Engineer: The target is antibiotic biosynthesis monooxygenase from Acetobacteraceae.

Target sequence: MRQTSQGVTIVASFYLKKDYLDVALPVVAACVRASCQEATNFSYTCRRDINNPLHFVFIEHWQSMEAIQEHEKQPHFLALKAMLERGSEGPLTVTFLKDITAPA

Starting nanobody: QLQLVESGGGLVQAGGSLRLSCTASGRTYAMGWFRQGPGKEREFVALIIVINGDTYYADSVKGRFTISRDNAKNTLYLQMNSLKSEDTAVYYCAALGDDPNPDEDPFYWGKGTRVTVSS

Modelled complex:
């Protein structure tokens, strides 16, 4: 099921240091590929800001907050987190969202 | 298909040291160690990013464990010092490979190597 009306949406962004682009792209690509294979993931993508090629935005749809907590334990997430600790300008900004029609 | 083979587990006295090894059969983006103690869920221990050597550790092992990698041997190491009974677990090598897994498994895992820390 790829519908997001009953789950949790994440919008998360970071700004990459210029010297980390070659390191980051394979790690981000692996994280996207592996996250899409998690049973509780509806979708997982990463996009680059058209106006700032060092600004990356994740758009993710998950079954629940519990699903997100399990995702954060996975090797692909931890590899991304480790890379960002050295490679990003400032912290990852994360917003958790639900559909405007979802039950409270 | 990426294969991971761990070795180096065993019985060790509290306060002692042990070194685990994991050999990978192919290219990886990242490699790491996870462990599962009796009756517990699998937990993160340590990770290394292959391209640049960056490392990350669980708080419970910082200062006691060191992850490293030998690129020529395609082998990951975990040096475990000042071992405690809480470190008793099966230790699993884990990797993010750079090719699609034909079986669609998002993770590559070894079979594990047992570490027992006795008082």
């Amino acid at each position: 099921m790829r519908q997001t009306s009953q789950g949790v949406t994440i919008v998360a962004s970071f700004y990459l240091k210029k010297d980390y682009l070659d390191v980051a792209l394979p790690v981000v690509a692996a994280c996207v590929r592996a996250s899409c294979q998690e049973a509780t993931n509806f979708s997982y993508t990463c996009r680059r800001d058209i106006n700032n090629p060092l600004h990356f935005v994740f758009i993710e749809h998950w079954q629940s907050m519990e699903a997100i907590q399990e995702h954060e334990k996975q090797p692909h997430f931890l590899a991304l987190k480790a890379m960002l600790e050295r490679g990003s300008e400032g912290p990852l900004t994360v917003t958790f969202l639900k559909d405007i029609t979802a039950p409270a | 298909q990426l294969q991971l083979v761990e070795s180096g587990g065993g019985l060790v006295q509290a306060g002692g040291s042990l070194r685990l090894s994991c050999t990978a059969s192919g290219r990886t983006y990242a490699m790491g160690w996870f462990r599962q103690g009796p009756g517990k869920e699998r937990e993160f221990v340590a990770l290394i990013i292959v391209i640049n050597g960056d490392t990350y550790y669980a708080d419970s092992v910082k200062g006691r464990f060191t992850i490293s990698r030998d690129n020529a041997k395609n082998t990951l190491y975990l040096q475990m010092n000042s071992l405690k009974s809480e470190d008793t677990a099966v230790y699993y090598c884990a990797a993010l490979g750079d090719d699609p897994n034909p079986d669609e498994d998002p993770f590559y895992w070894g079979k594990g190597t047992r570490v027992t820390v006795s008082s």

Analyst: The structures, and every gain, loss or tie in binding, are computed rather than measured.

Engineer: Numbering sequentially along each chain, binder Phe107 rests against target Pro75 and His76. Would F107H change predicted binding?

Analyst: Yes, it is predicted to be far stronger, making this variant the current lead. His107 keeps both contacts and adds a hydrogen bond to target His76, while binder Pro102 gains a backbone hydrogen bond to target Gln37. A ring that both packs and bonds probably suits this partly polar spot.

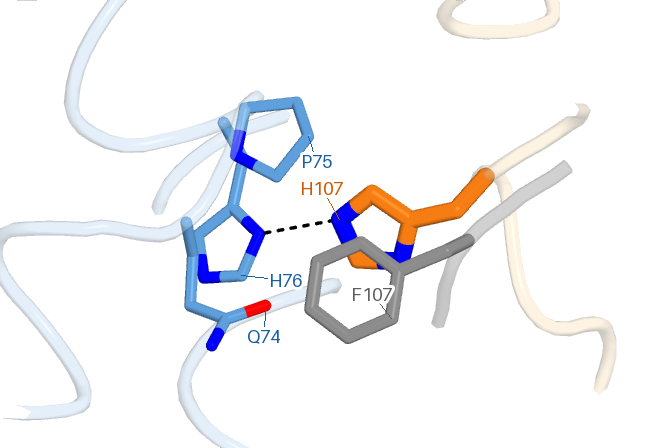
F107H beside target Pro75 and His76, with the old side chain gray, the new one orange and target residues blue. Each close-up shows one of several predicted models, with close polar atoms joined by dashes; the text counts only contacts that most of the models share.

Engineer: Binder Pro106 touches target Ala34. Which direction does binding move with P106Y?

Analyst: Sharply downward, in the prediction. Tyr106 reaches target Arg33 and Gln37, hydrogen bonding to the arginine, but binder Pro102 loses its bond. Proline's rigidity may hold this loop in shape.

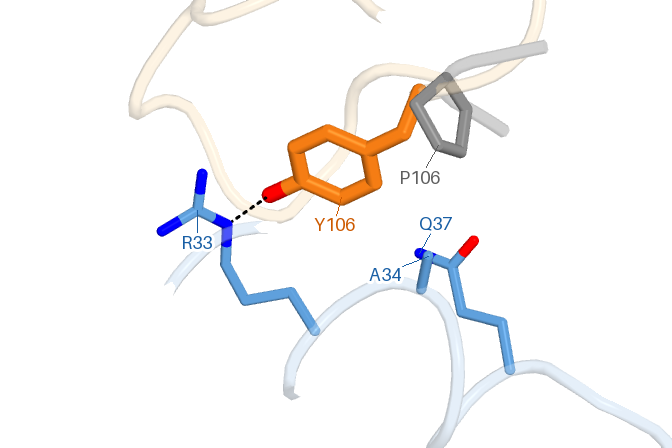
P106Y with target Arg33, Ala34 and Gln37.

Engineer: Binder Asn52 lies against target Val23. Is binding lower or higher after N52D?

Analyst: Much lower, as computed. The variant cannot be placed reliably, so its contacts are unknown. A negative charge may be unwelcome beside nonpolar valine.

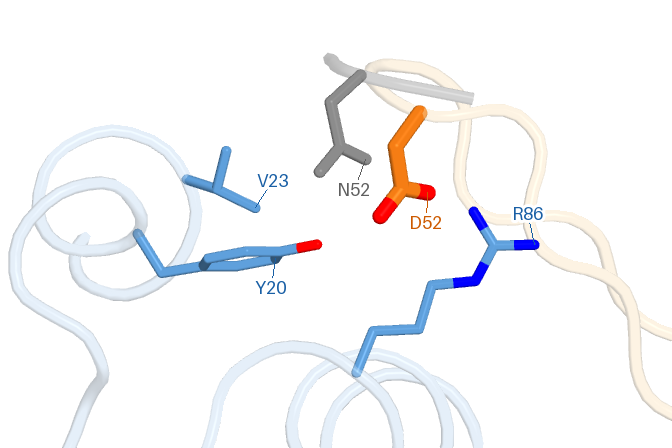
N52D with target Tyr20, Val23 and Arg86.

Engineer: Claim: N52M, replacing that same neighbor of target Val23, improves on the current lead. Agree or disagree?

Analyst: Disagree; it is expected to bind worse. Met52 touches target Tyr20 and Val23, but binder Ile51 leaves target Pro26. The longer side chain may displace its loop.

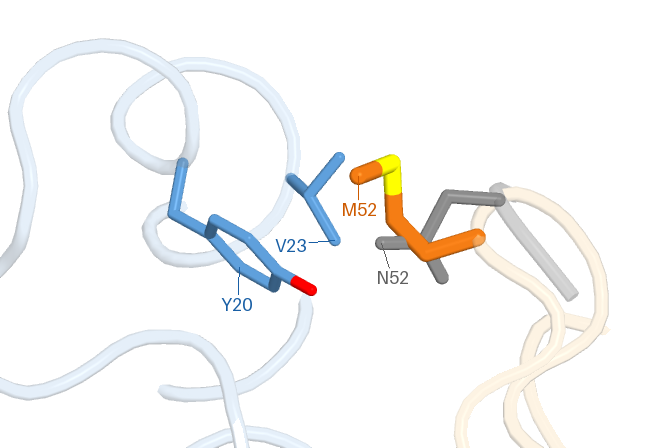
N52M with target Tyr20 and Val23.

Engineer: Binder Ile49 sits on target Ala79 and Ala82. Would the I49M variant bind any differently?

Analyst: Yes, more weakly, by prediction. Met49 touches both alanines, but binder Asn52 loses target Val23, and binder Pro102 loses its bond. Branched isoleucine may brace the interface better than flexible methionine.

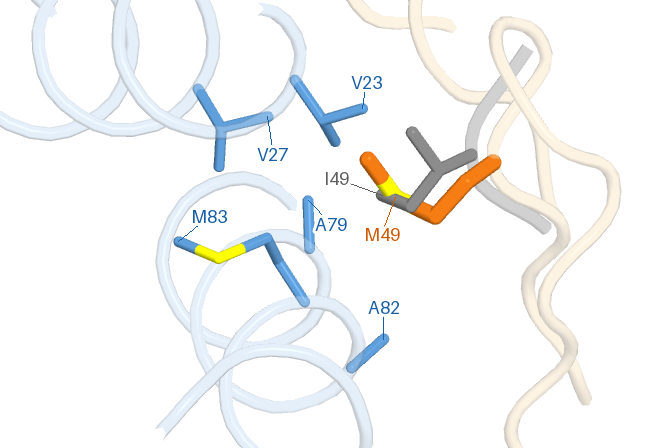
I49M with target Val23, Ala79 and Ala82.

Engineer: Binder Asp105 only grazes target Gln37. Which way does D105T take binding?

Analyst: Steeply down, as modelled. Thr105 grazes the same residue, and the contacts do not explain the drop.

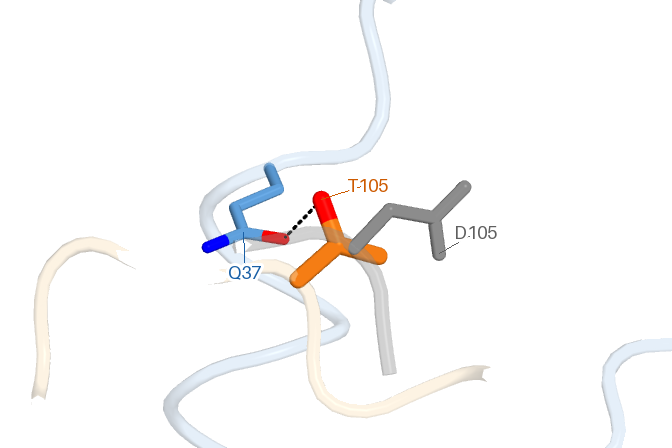
D105T with target Gln37.

Engineer: Binder Tyr29 meets target Ala30 in the current lead. Is binding lower or higher after Y29V?

Analyst: Neither; predicted binding is essentially the same, so Tyr29 stays. Val29 meets target Val27 instead, perhaps trading one nonpolar contact for another.

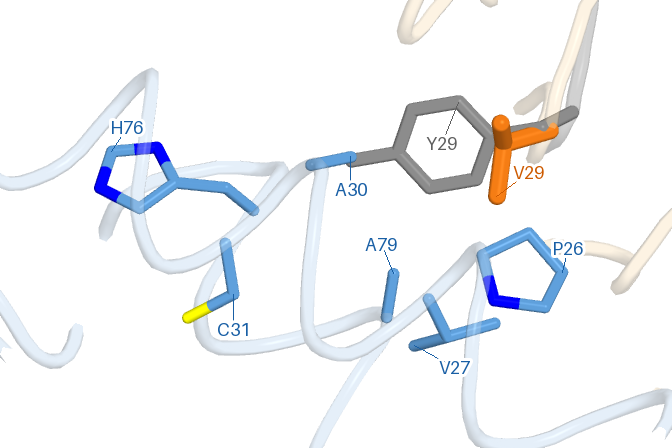
Y29V with target Pro26, Val27 and Ala30.

Engineer: Binder His107 touches target Pro75 and His76, bonding to the latter. Claim: H107Q makes a better binder. Agree?

Analyst: Disagree; computed binding is far worse. Gln107 keeps the Pro75 contact and the hydrogen bond but stops packing against His76, and binder Pro102 loses its bond. Histidine's shape seems to matter alongside its polarity.

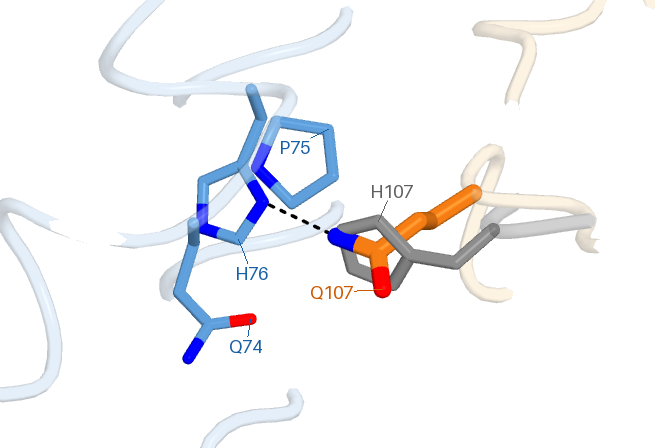
H107Q with target Gln74, Pro75 and His76.

Engineer: Binder Ile51 leans on target Pro26. Would I51T alter binding?

Analyst: Yes, it is predicted to weaken greatly. Thr51 merely brushes target Val23, and the binder's hydrogen bonds to target Tyr20 and Gln37 disappear. Threonine is probably too small and polar for this hydrophobic patch.

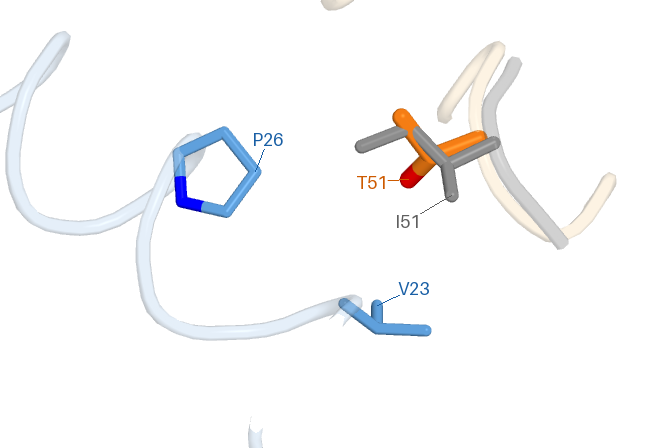
I51T with target Val23 and Pro26.

Engineer: Back to binder His107, against target Pro75 and His76. Where does binding go with H107Y?

Analyst: Far downward in the prediction, with no dependable binding geometry. Tyrosine may be too large to reproduce histidine's fit.

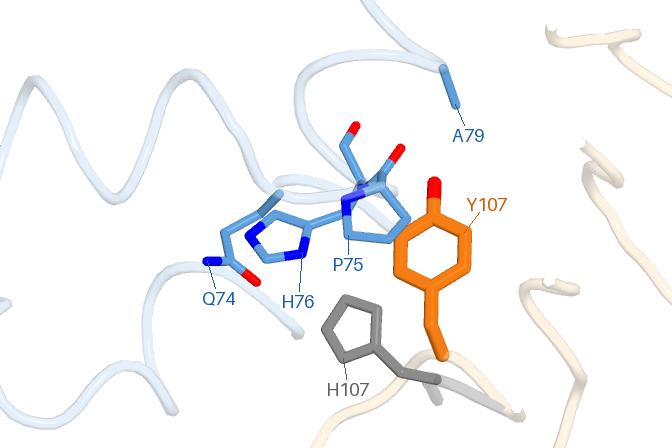
H107Y laid onto the earlier design's pose, with target Pro75, His76 and Ala79.

Engineer: Binder Leu96 also contacts target Pro75 and His76. Does L96I lower or raise binding?

Analyst: It lowers computed binding greatly. Ile96 keeps His76 but loses Pro75, and binder Pro102 loses its bond. Branching nearer the backbone likely spoils a close fit.

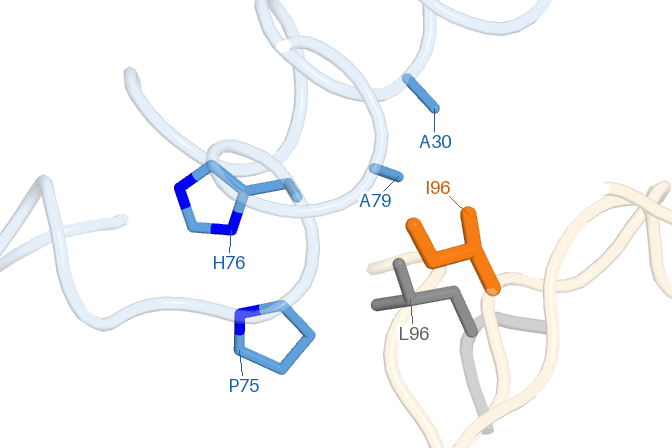
L96I with target Pro75 and His76.

Engineer: Claim: L96F, at that same contact with target Pro75 and His76, beats the current lead. Agree or disagree?

Analyst: Disagree; it is expected to bind far worse, and its placement is too uncertain to describe contacts. The bulky ring may crowd a space that fits leucine.

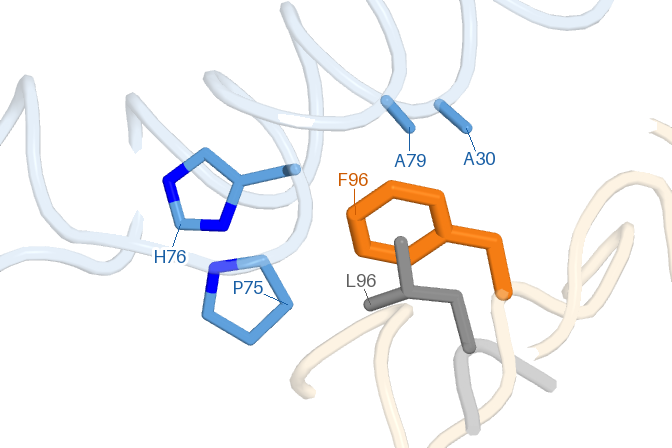
L96F with target Ala30, Pro75, His76 and Ala79.

Engineer: Binder Thr55 has no consistent contact with the target. Would T55W make any difference?

Analyst: Yes, predicted binding is stronger, and this variant becomes the current lead, carrying F107H/T55W. Trp55 lies against target Arg86 and makes a backbone hydrogen bond to it, while binder Tyr56 gains a hydrogen bond to target Lys81. The broad aromatic ring plausibly suits arginine's flat, positive group.

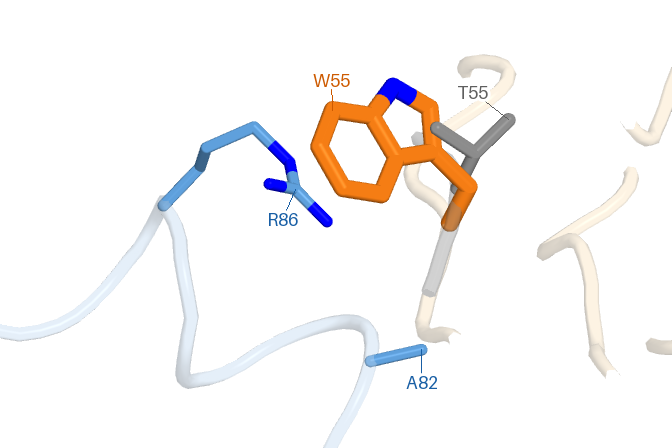
T55W with target Ala82 and Arg86.

Engineer: Besides making that bond, binder Tyr56 touches target Leu78, Lys81, Ala82 and Glu85. Which direction does binding move with Y56N?

Analyst: Nowhere; the prediction stays about flat, and Tyr56 is kept. Asn56 retains only Ala82, suggesting that tyrosine's other contacts bring little net benefit.

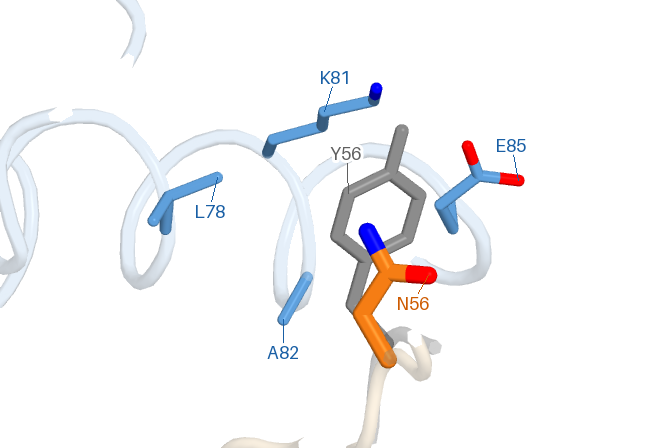
Y56N with target Leu78, Lys81, Ala82 and Glu85.

Engineer: Binder Tyr29 still rests on target Ala30. Is binding lower or higher after Y29Q?

Analyst: Lower, as modelled. Gln29 only skims target Pro26, Val27, Ala30 and Arg33. Since valine is tolerated, this position seems to need some nonpolar packing, which glutamine supplies poorly.

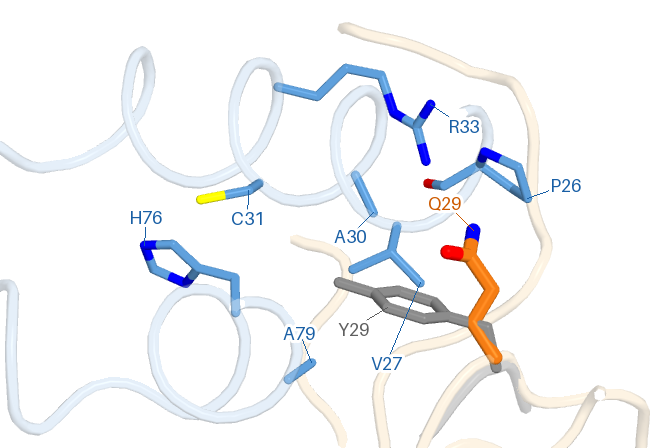
Y29Q with target Pro26, Val27, Ala30 and Arg33.

Engineer: Binder Asp54 nestles against target Tyr20 and Arg86, with a hydrogen bond to the first and a salt bridge to the second. Claim: D54P binds better. Agree?

Analyst: Disagree; it is predicted to bind much worse. Pro54 touches Arg86 but makes neither polar interaction, and binder Trp55 and Pro102 lose their backbone bonds. Proline removes the charge and may also distort the loop.

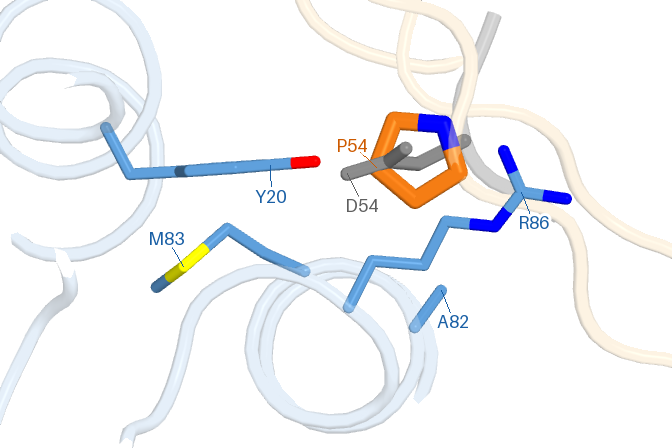
D54P with target Tyr20 and Arg86.

Engineer: Would D54Y, replacing the same partner of target Tyr20 and Arg86, leave binding any different from the current lead?

Analyst: Yes, far weaker, as computed. Tyr54 touches Tyr20, without the hydrogen bond or salt bridge. Both replacements point to the value of aspartate's small, charged side chain.

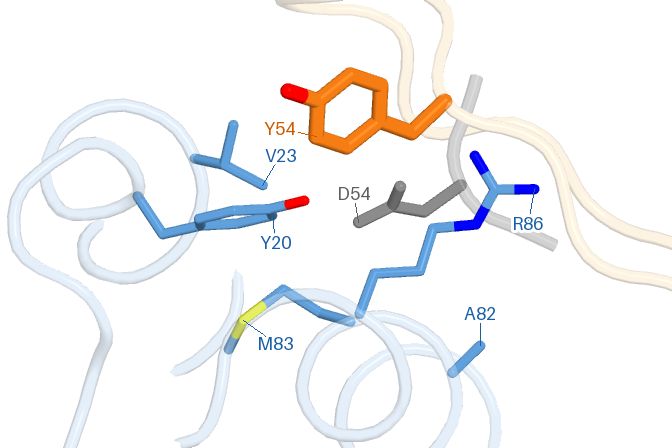
D54Y with target Tyr20, Val23 and Arg86.

Engineer: Binder Tyr56 spans target Leu78, Lys81, Ala82 and Glu85. Which way does binding move with Y56R?

Analyst: It stays about level in the prediction, so the mutation is not kept. Arg56 touches Lys81 and Ala82 and forms a salt bridge with Glu85. That may only offset lost contacts, though the asparagine result suggests a simply tolerant position.

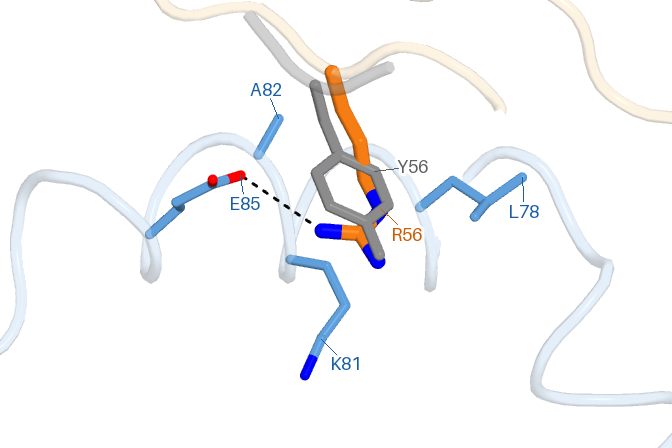
Y56R with target Leu78, Lys81, Ala82 and Glu85.

Engineer: Which design comes out best overall?

Analyst: F107H/T55W, predicted to bind far better than the starting nanobody.

Its sequence: QLQLVESGGGLVQAGGSLRLSCTASGRTYAMGWFRQGPGKEREFVALIIVINGDWYYADSVKGRFTISRDNAKNTLYLQMNSLKSEDTAVYYCAALGDDPNPDEDPHYWGKGTRVTVSS

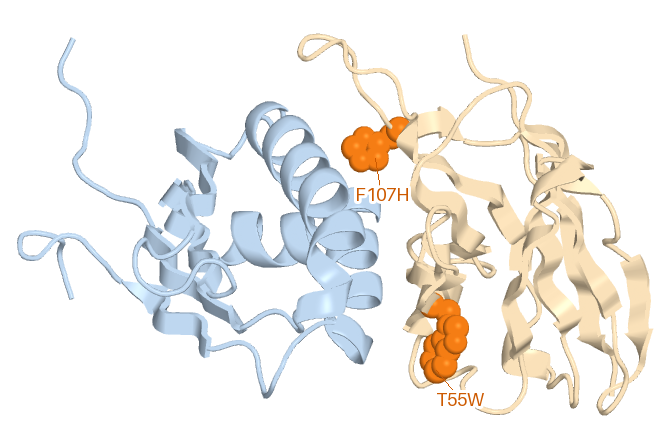
The final complex, with the target pale blue, the binder pale orange and the F107H/T55W side chains as orange spheres.

Engineer: What does this target want from a binder?

Analyst: The predictions favor closely fitted nonpolar packing on its helices, with well-placed polar partners. At target Pro75 and His76, they prefer binder Leu96 and the compact, hydrogen-bonding ring of His107. At target Tyr20 and Arg86, they prefer the binder's negative Asp54, with aromatic Trp55 against the arginine.

They also favor the binder's branched, hydrophobic Ile49 and Ile51, neutral Asn52, rigid Pro106 and, for unclear reasons, Asp105. Binder Phe34, Phe44, Leu47 and Trp109 cover target Pro75, Leu78 and Ala79, though no variant tests them. Binder position 56 tolerates asparagine or arginine, and position 29 accepts valine but suffers with glutamine.

The predictions argue against removing the binder's charge at 54, adding a negative one at 52, or reshaping Leu96 and His107. Extra contacts alone are a poor guide, since they can come with losses elsewhere in the interface.